The target is single-stranded DNA-binding protein from Methylorubrum, possibly one domain of it: MGDATKSLAAEIKAVRDCQTLFLADYKEAWESREATDWHAAALMAKGLSNAVERLLAALPLQPEGERNDR

The starting antibody Fv, numbered sequentially along each chain, is: VH: EVQLVESGAEVKKPGASVKVSCKASGYTFTDYDIHWVRQAPGQRLEWMGWIYIEDGLTKYSQKFQDRVTITRDTSASTAYMELSSLRSEDTAIYYCARISNTLLEYFFDYDGDGRDYWGQGTLVTVSS VL: QSALTQPASVSGSPGQSITISCTGTSSDVGLLDYVSWFQQHPGKAPKLMLYDVSKRASGVSSRFSGSKSGNTASLTISGLQAEDEADYYCSSFRTSFTWVFGGGTKLTVL

Folding the sequences together gives this model.
Amino acid sequence: MGDATKSLAAEIKAVRDCQTLFLADYKEAWESREATDWHAAALMAKGLSNAVERLLAALPLQPEGERNDR
Amino acid sequence: EVQLVESGAEVKKPGASVKVSCKASGYTFTDYDIHWVRQAPGQRLEWMGWIYIEDGLTKYSQKFQDRVTITRDTSASTAYMELSSLRSEDTAIYYCARISNTLLEYFFDYDGDGRDYWGQGTLVTVSS
Amino acid sequence: QSALTQPASVSGSPGQSITISCTGTSSDVGLLDYVSWFQQHPGKAPKLMLYDVSKRASGVSSRFSGSKSGNTASLTISGLQAEDEADYYCSSFRTSFTWVFGGGTKLTVL
Repeated sequence: MGDATKSLAAEIKAVRDCQTLFLADYKEAWESREATDWHAAALMAKGLSNAVERLLAALPLQPEGERNDR
Repeated sequence: EVQLVESGAEVKKPGASVKVSCKASGYTFTDYDIHWVRQAPGQRLEWMGWIYIEDGLTKYSQKFQDRVTITRDTSASTAYMELSSLRSEDTAIYYCARISNTLLEYFFDYDGDGRDYWGQGTLVTVSS
Repeated sequence: QSALTQPASVSGSPGQSITISCTGTSSDVGLLDYVSWFQQHPGKAPKLMLYDVSKRASGVSSRFSGSKSGNTASLTISGLQAEDEADYYCSSFRTSFTWVFGGGTKLTVL
């Protein structure tokens, strides 16, 4: 596996780790119904979204010649 | 240059409270979290809690959650840790820190520099 | 619940390799790969040596390396030097979104 593959595997792992943390915090917030627990769950959801954005950035989706005129 | 500068040593009586400050400079304060860690004389490091500066969200060690409050003042680039109902076993050096952890870089959407930054430590002595 | 388990002390001679272990539960160590190692000299704040199990902090010698197997993380110092004599703490990020430190290991260089 090349270095790009290792980097991609690390990004996928980070998404899974963030999802694990989010689901645990979401379950706690759902059971407690406290406003501060929902605030924590919202931050965890933002963290998961950030991890997904980093994964997607590691996957170039456009032909290189169209990216920036240079 | 990143710096964390803590408030000076304190002497307290049992039952009192203490509030330690941690002034940050050299970076965008709201982009990061701050940890609070203490160490009693001759003892191990203990994690007390943490705060994400941008929105003020905190998580606390279960050991301290009933007595610790961590806050921040973004206009002063300063974090605070307040410990109430002090006992003699709370005598310790209290550190604030910004510590690298790749998972937290995803939560806060920044690229870390692979470094940690610690305050100089604040000695709190609790004696009758 | 409790501190991560480290040996209380380890010793070695200059030039040797030593390993310090750090054991927790699956929720402490096993499931996530966010274990850090800190060096602390007397009277000083801790200094990050390794994070994410095996990544060296900026400026840290390649003599320091880290690994994890199951619920145990390990710090290995090769080519032991006098300045390596210090206390070493592991810490981990738990699935509860909290941290815990190990009890610390005193490394003596003989």

All structures and effects on binding here are a prediction model's presumably reasonable guesses, and none has been measured.

Problem. What follows from changing K to R at VH position 59 and R to K at VL position 94?

Solution. Predicted binding is about the same, and the starting design remains the parent. VH K59 forms a salt bridge with target D25, whereas R59 only grazes target A40, which VH L57 stops contacting. VL position 94 loses a faint contact with target L21. Keeping a charge does not guarantee keeping its partner.

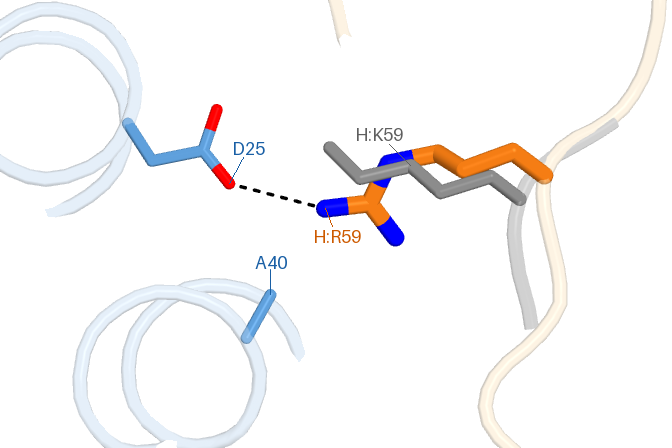
K to R at VH position 59, with the old side chain gray, the new one orange, and target D25 and A40 blue. These views use one predicted model apiece and draw its polar contacts as dashes; only those that persist from model to model count as bonds in the text.

Problem. How does L to I at VH position 57 fare?

Solution. The calculation has no clear preference, so the parent stays. VH L57, in CDR-H2, rests against target A40 and L43. Isoleucine is similarly hydrophobic, but the variant cannot be placed reliably, leaving its contacts unknown.

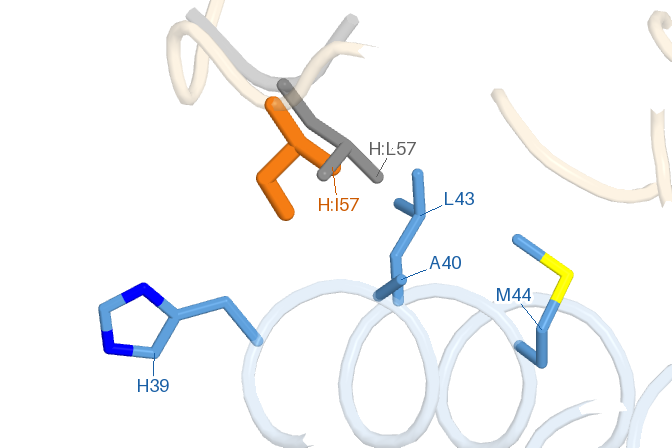
L to I at VH position 57, with target H39, A40, L43 and M44.

Problem. What if VH takes K to Q at position 59, E to Y at 105, Y to K at 106 and D to S at 109?

Solution. Predicted binding is weaker, and the changes are dropped. In the parent, VH K59 pairs with target D25, E105 brushes target R54, and D109 meets target N50. VH Y106 hydrogen-bonds to target E11 and lies against target A14, A51 and R54. Losing these contacts may explain the result, but the variant's pose is uncertain and no single change can be blamed.

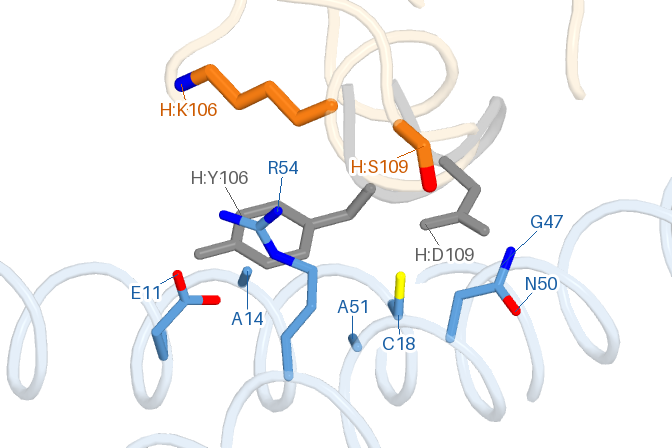
Y to K at VH position 106 and D to S at 109, with target E11, A14, N50 and R54.

Problem. Does G to A at VH position 56 matter?

Solution. Predicted binding is essentially unchanged, and glycine stays. Neither residue makes a lasting target contact, so the added methyl group probably has little to act on.

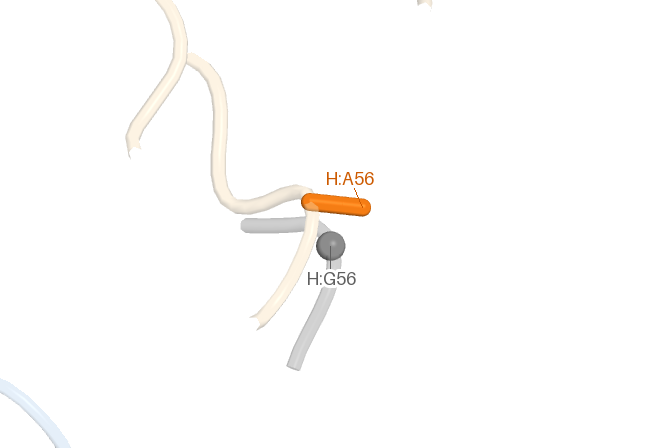
G to A at VH position 56, with no target residue near enough to draw.

Problem. What is the effect of Y replacing L at VH position 57?

Solution. The variant is computed to be level with the parent and is not kept. Tyrosine retains target A40 and L43 and also reaches M44. Elsewhere, VH K59 gains a salt bridge with target E28, and VL T95 meets target T20. These extra contacts bring no evident advantage.

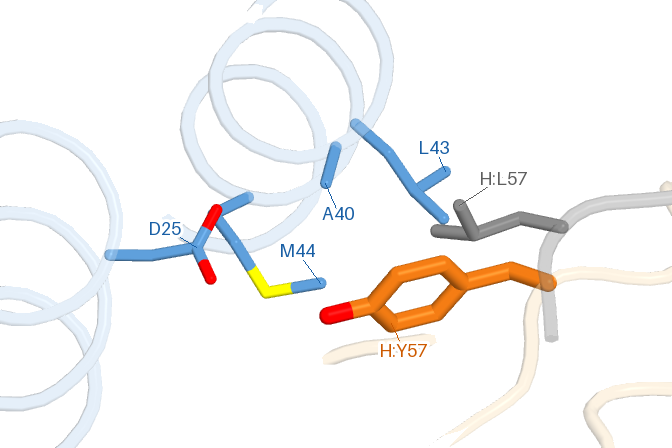
L to Y at VH position 57, with target D25, A40, L43 and M44.

Problem. What comes of Y to F at VH position 52, F to G at VH 107, D to E at VH 109 and D to F at VL 33?

Solution. The set is predicted to impair binding and is discarded. Glycine removes the VH F107 ring that sits against target C18, L21, M44 and G47, while VL F33 cannot keep the salt bridge to target K13. The milder changes affect residues touching target L43 and N50. No reliable pose emerges, so the lost ring and charge are only plausible causes.

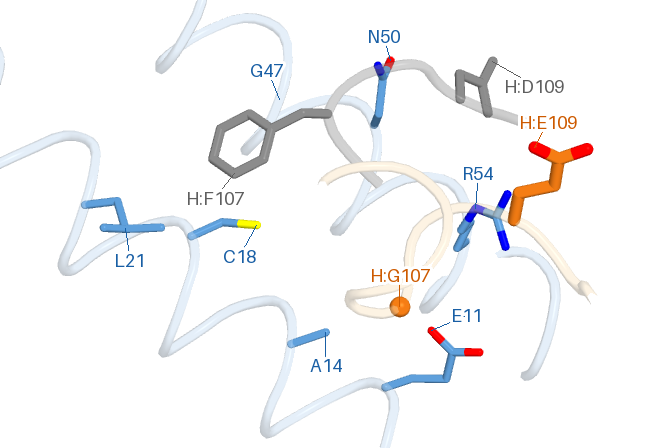
F to G at VH position 107 and D to E at 109, overlaid on the parent's pose, with target C18, L21, G47 and N50.

Problem. How does Y to W at VH position 106 compare with the parent?

Solution. The calculation disfavors it, and tyrosine stays. Tryptophan is bulkier and lacks the hydroxyl that can bond to target E11. It may fit poorly beside target A14, A51 and R54 in this parent, though its own placement is unresolved.

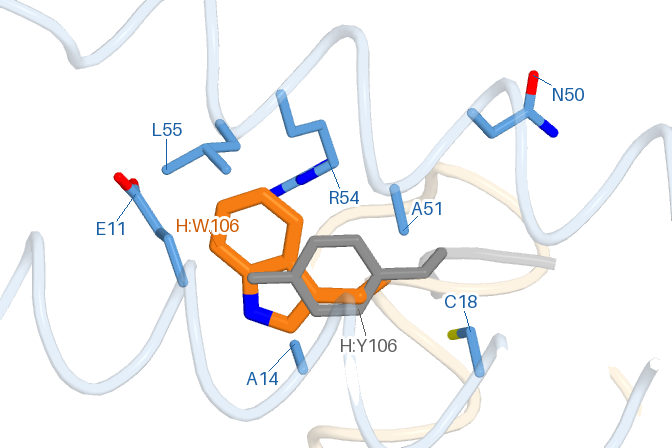
Y to W at VH position 106, with target E11, A14, A51 and R54.

Problem. What does F to Y at VL position 93 do?

Solution. Predicted binding is much stronger, and this variant becomes the parent. The CDR-L3 ring keeps target L21 and adds M44. Nearby, VL T95 gains a hydrogen bond to target E28, and VL S96 a backbone hydrogen bond with target D25. VH K59 switches from target D25 to D37, while VH Y106 and F107 lose packing against target E11 and L21, respectively. The new hydroxyl has no evident hydrogen-bond partner on the target, so the benefit may come from this wider rearrangement.

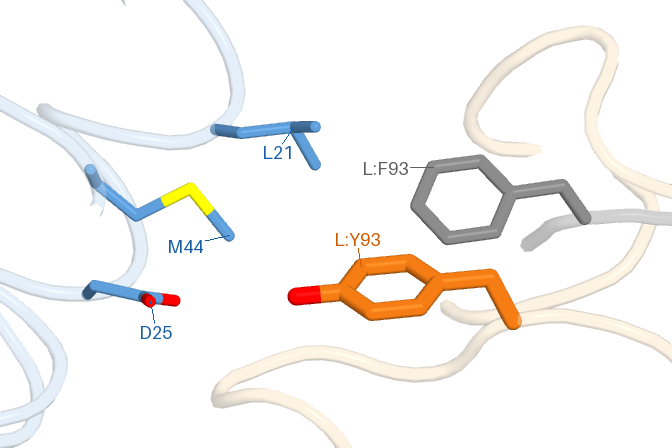
F to Y at VL position 93, with target L21, D25 and M44.

Problem. What happens with T to D at VH position 102, Y to W at VH 106, D to G at VL 33 and Y to V at VL 93?

Solution. Predicted binding hardly moves, and the parent is retained. VL G33 gives up the salt bridge to target K13, and V93 loses target L21 and M44. In a shifted pose, VH W106 spreads over target K6, A10, A14 and R54, and VH D102 skims target M1. Gains may offset losses, and a tryptophan disfavored earlier is tolerated in this setting.

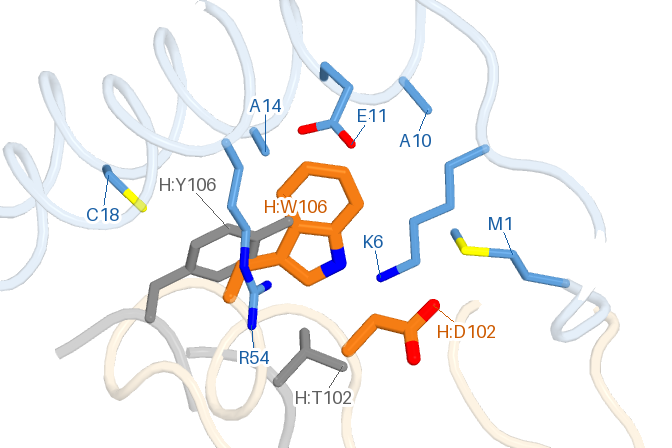
Y to W at VH position 106 and T to D at 102, with target M1, K6, A10, A14 and R54.

Problem. How does K to R at VH position 59 fare alone in this parent?

Solution. It is predicted to impair binding severely and is set aside. VH K59 now forms a salt bridge with target D37 and a hydrogen bond to the backbone of target T36. Arginine could do both in principle, yet the variant has no dependable pose. The contacts do not explain so large a loss.

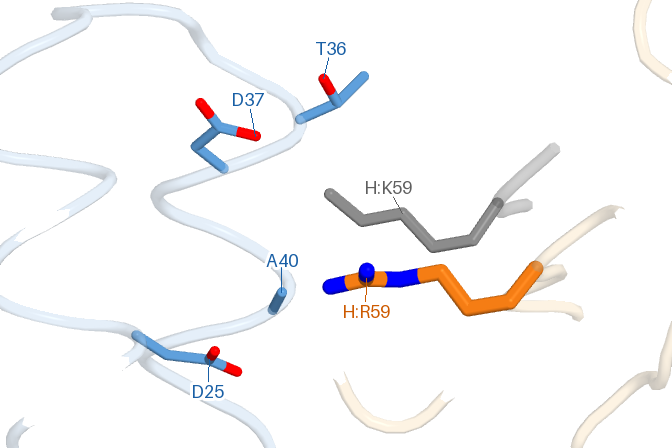
K to R at VH position 59, with target D25, T36, D37 and A40.

Problem. What results from D to S at VH position 55, G to A at VH 56, E to A at VH 105 and Y to L at VL 93?

Solution. Modelled binding is weaker, so the parent stands. VH position 55 trades a hydrogen bond to target H39 for contact with target L43, and VL L93 loses target L21 and M44. The pose moves, returning VH K59 from target D37 to D25. Both alanines leave their own contacts as they were, which points tentatively to the other changes.

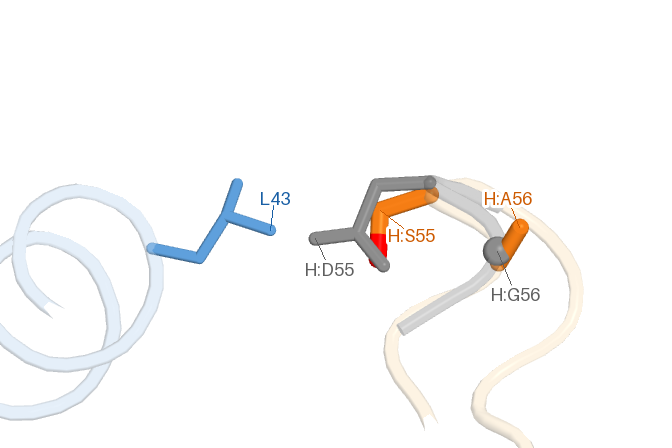
D to S at VH position 55 and G to A at 56, with target L43 and the parent overlaid on the new pose.

Problem. What is the outcome of F to E at VH position 107 with D to S at VH 109?

Solution. The pair is strongly disfavored by the calculation and is dropped. In the parent, VH F107 covers target M44 and G47, and D109 forms a salt bridge with target R54. A carboxylate probably suits that nonpolar patch poorly, and serine has no charge to offer R54. The variant's pose is uncertain, and the two effects cannot be separated.

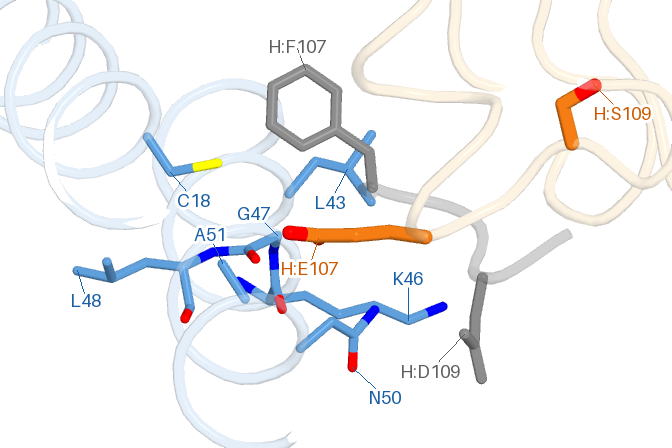
F to E at VH position 107 and D to S at 109, overlaid on the parent's pose, with target C18, L43, G47 and N50.

Problem. What about Y to T at VH position 52 with Y to E at VH 110?

Solution. Predicted binding weakens, and neither change is kept. VH Y52 leans on target L43 and Y110 lightly touches target R54, but neither replacement holds a contact. The binder shifts, losing polar links to target H39, D37 and R54, so one or both rings may help position the loops.

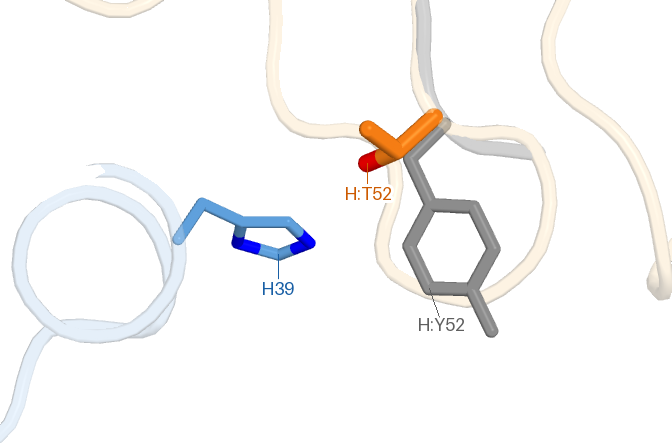
Y to T at VH position 52, with target H39 and the parent overlaid on the new pose.

Problem. What happens when K to R at VH position 59 accompanies T to K at VL position 95?

Solution. The pair is predicted to improve binding and gives the new parent. VL K95 replaces a hydrogen bond to target E28 with a salt bridge and packing. VH R59 keeps lysine's links to target D37 and the T36 backbone, adding a further hydrogen bond to T36 and contact with target A40. Since arginine alone is strongly disfavored in the same parent, K95 makes the difference, perhaps by steadying a pose in which arginine fits.

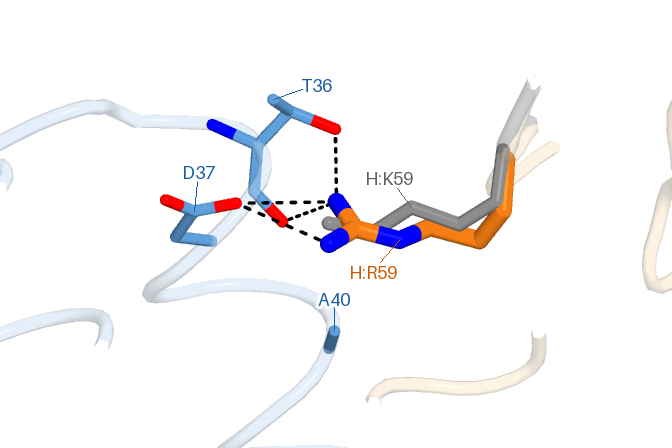
K to R at VH position 59, with target T36, D37 and A40.

Problem. How do Y to T at VH position 106 and F to L at VH 108 fare?

Solution. The calculation finds little difference, and the parent stays. VH T106 contacts target A51 in place of tyrosine's A14 and R54, while L108 keeps phenylalanine's contact with target L43. VL Y34 gains packing against target D17. Neither CDR-H3 ring appears essential here.

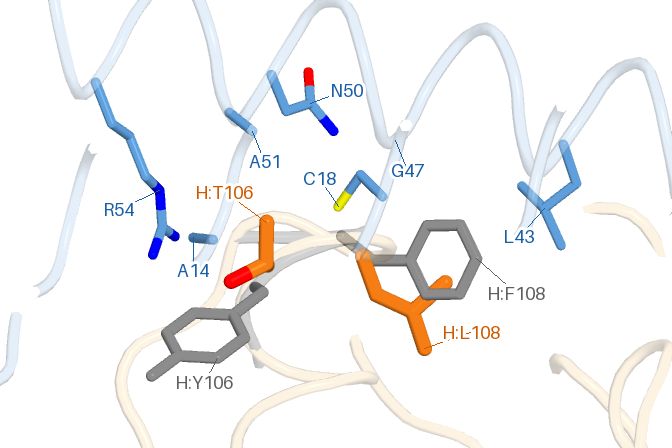
Y to T at VH position 106 and F to L at 108, with target A14, L43, A51 and R54.

Problem. What follows from E to A at VH position 105, Y to T at VH 106, D to A at VH 116 and R to K at VL 94?

Solution. Predicted binding is stronger, and all four changes pass into the parent. Again VH T106 meets target A51, and VL Y34 settles against target D17. VH position 105 loses a marginal contact with target R54, while VH 116 and VL 94 have no stable target contact before or after. Removing two negative charges might alter loop shape or electrostatics, but the contacts do not account for the gain.

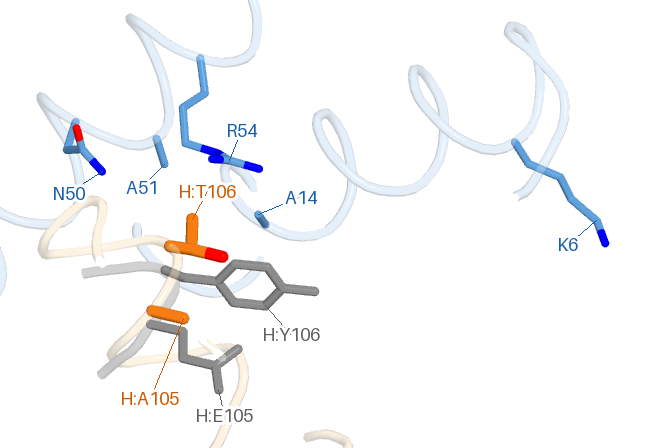
Y to T at VH position 106 and E to A at 105, with target A14, N50, A51 and R54.

Problem. What is the effect of L to E at VH position 57, with Y to F at VL 93, S to I at VL 96 and F to W at VL 97?

Solution. Predicted binding is far weaker, and the parent is kept. VH E57 retains target H39 but loses A40 and L43, and VH R59 loses its salt bridge to target D37. VL F93 leaves target L21, and I96 trades hydrogen bonds with target D25 for contact with target M44. VL W97 covers the same residues as phenylalanine. A charge beside nonpolar residues and the broken polar links are likely contributors, though no change is isolated.

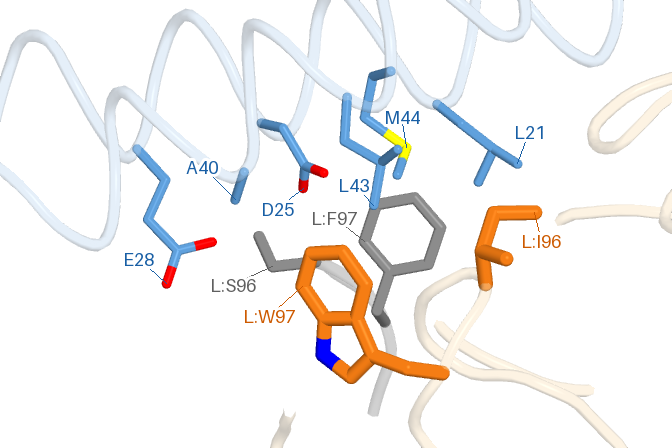
F to W at VL position 97 and S to I at 96, with target D25, A40, L43 and M44.

The best design overall, predicted to bind far more strongly than the start, is: VH: EVQLVESGAEVKKPGASVKVSCKASGYTFTDYDIHWVRQAPGQRLEWMGWIYIEDGLTRYSQKFQDRVTITRDTSASTAYMELSSLRSEDTAIYYCARISNTLLATFFDYDGDGRAYWGQGTLVTVSS VL: QSALTQPASVSGSPGQSITISCTGTSSDVGLLDYVSWFQQHPGKAPKLMLYDVSKRASGVSSRFSGSKSGNTASLTISGLQAEDEADYYCSSYKKSFTWVFGGGTKLTVL

It carries VH R59, A105, T106 and A116 with VL Y93, K94 and K95, and its interface is modelled with moderate confidence.

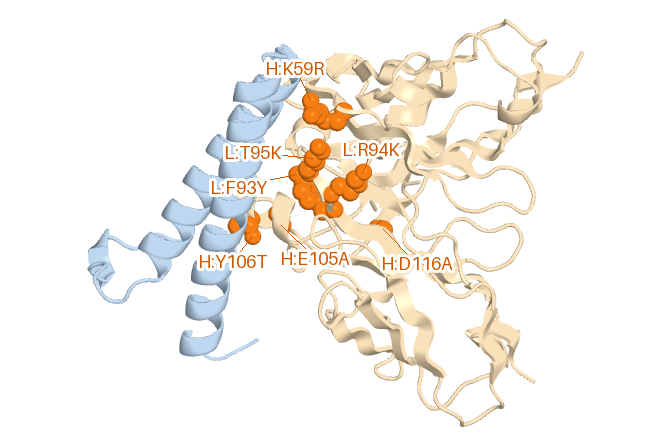
The final complex, with the target pale blue, the binder pale orange and side chains that differ from the start as orange spheres.

Against this helical site, the predictions favor hydrophobic contacts bordered by matched charges. Aromatic or aliphatic side chains at VH 52, 57, 103, 107 and 108 and VL 93 and 97 cover the target's patch of C18, L21, A40, L43, M44 and G47. Tyrosine in place of phenylalanine at VL 93 is the clearest single gain. Around that patch, the favored design pairs basic VH R59 and VL K95 with target D37 and E28, and acidic VH E54, VH D109 and VL D33 with target K46, R54 and K13. VH D55, VL Y34 and VL S96 supply hydrogen bonds to target H39, D17 and D25.

The predictions tolerate other hydrophobic residues at VH 57 and threonine at VH 106, while tryptophan at VH 106 and arginine at VH 59 depend on the accompanying changes. With VL Y93 present, they disfavor VH R59 without VL K95. On the evidence of combined changes, they also argue against acids at VH 57 or 107 and against removing the rings at VH 52 or 107.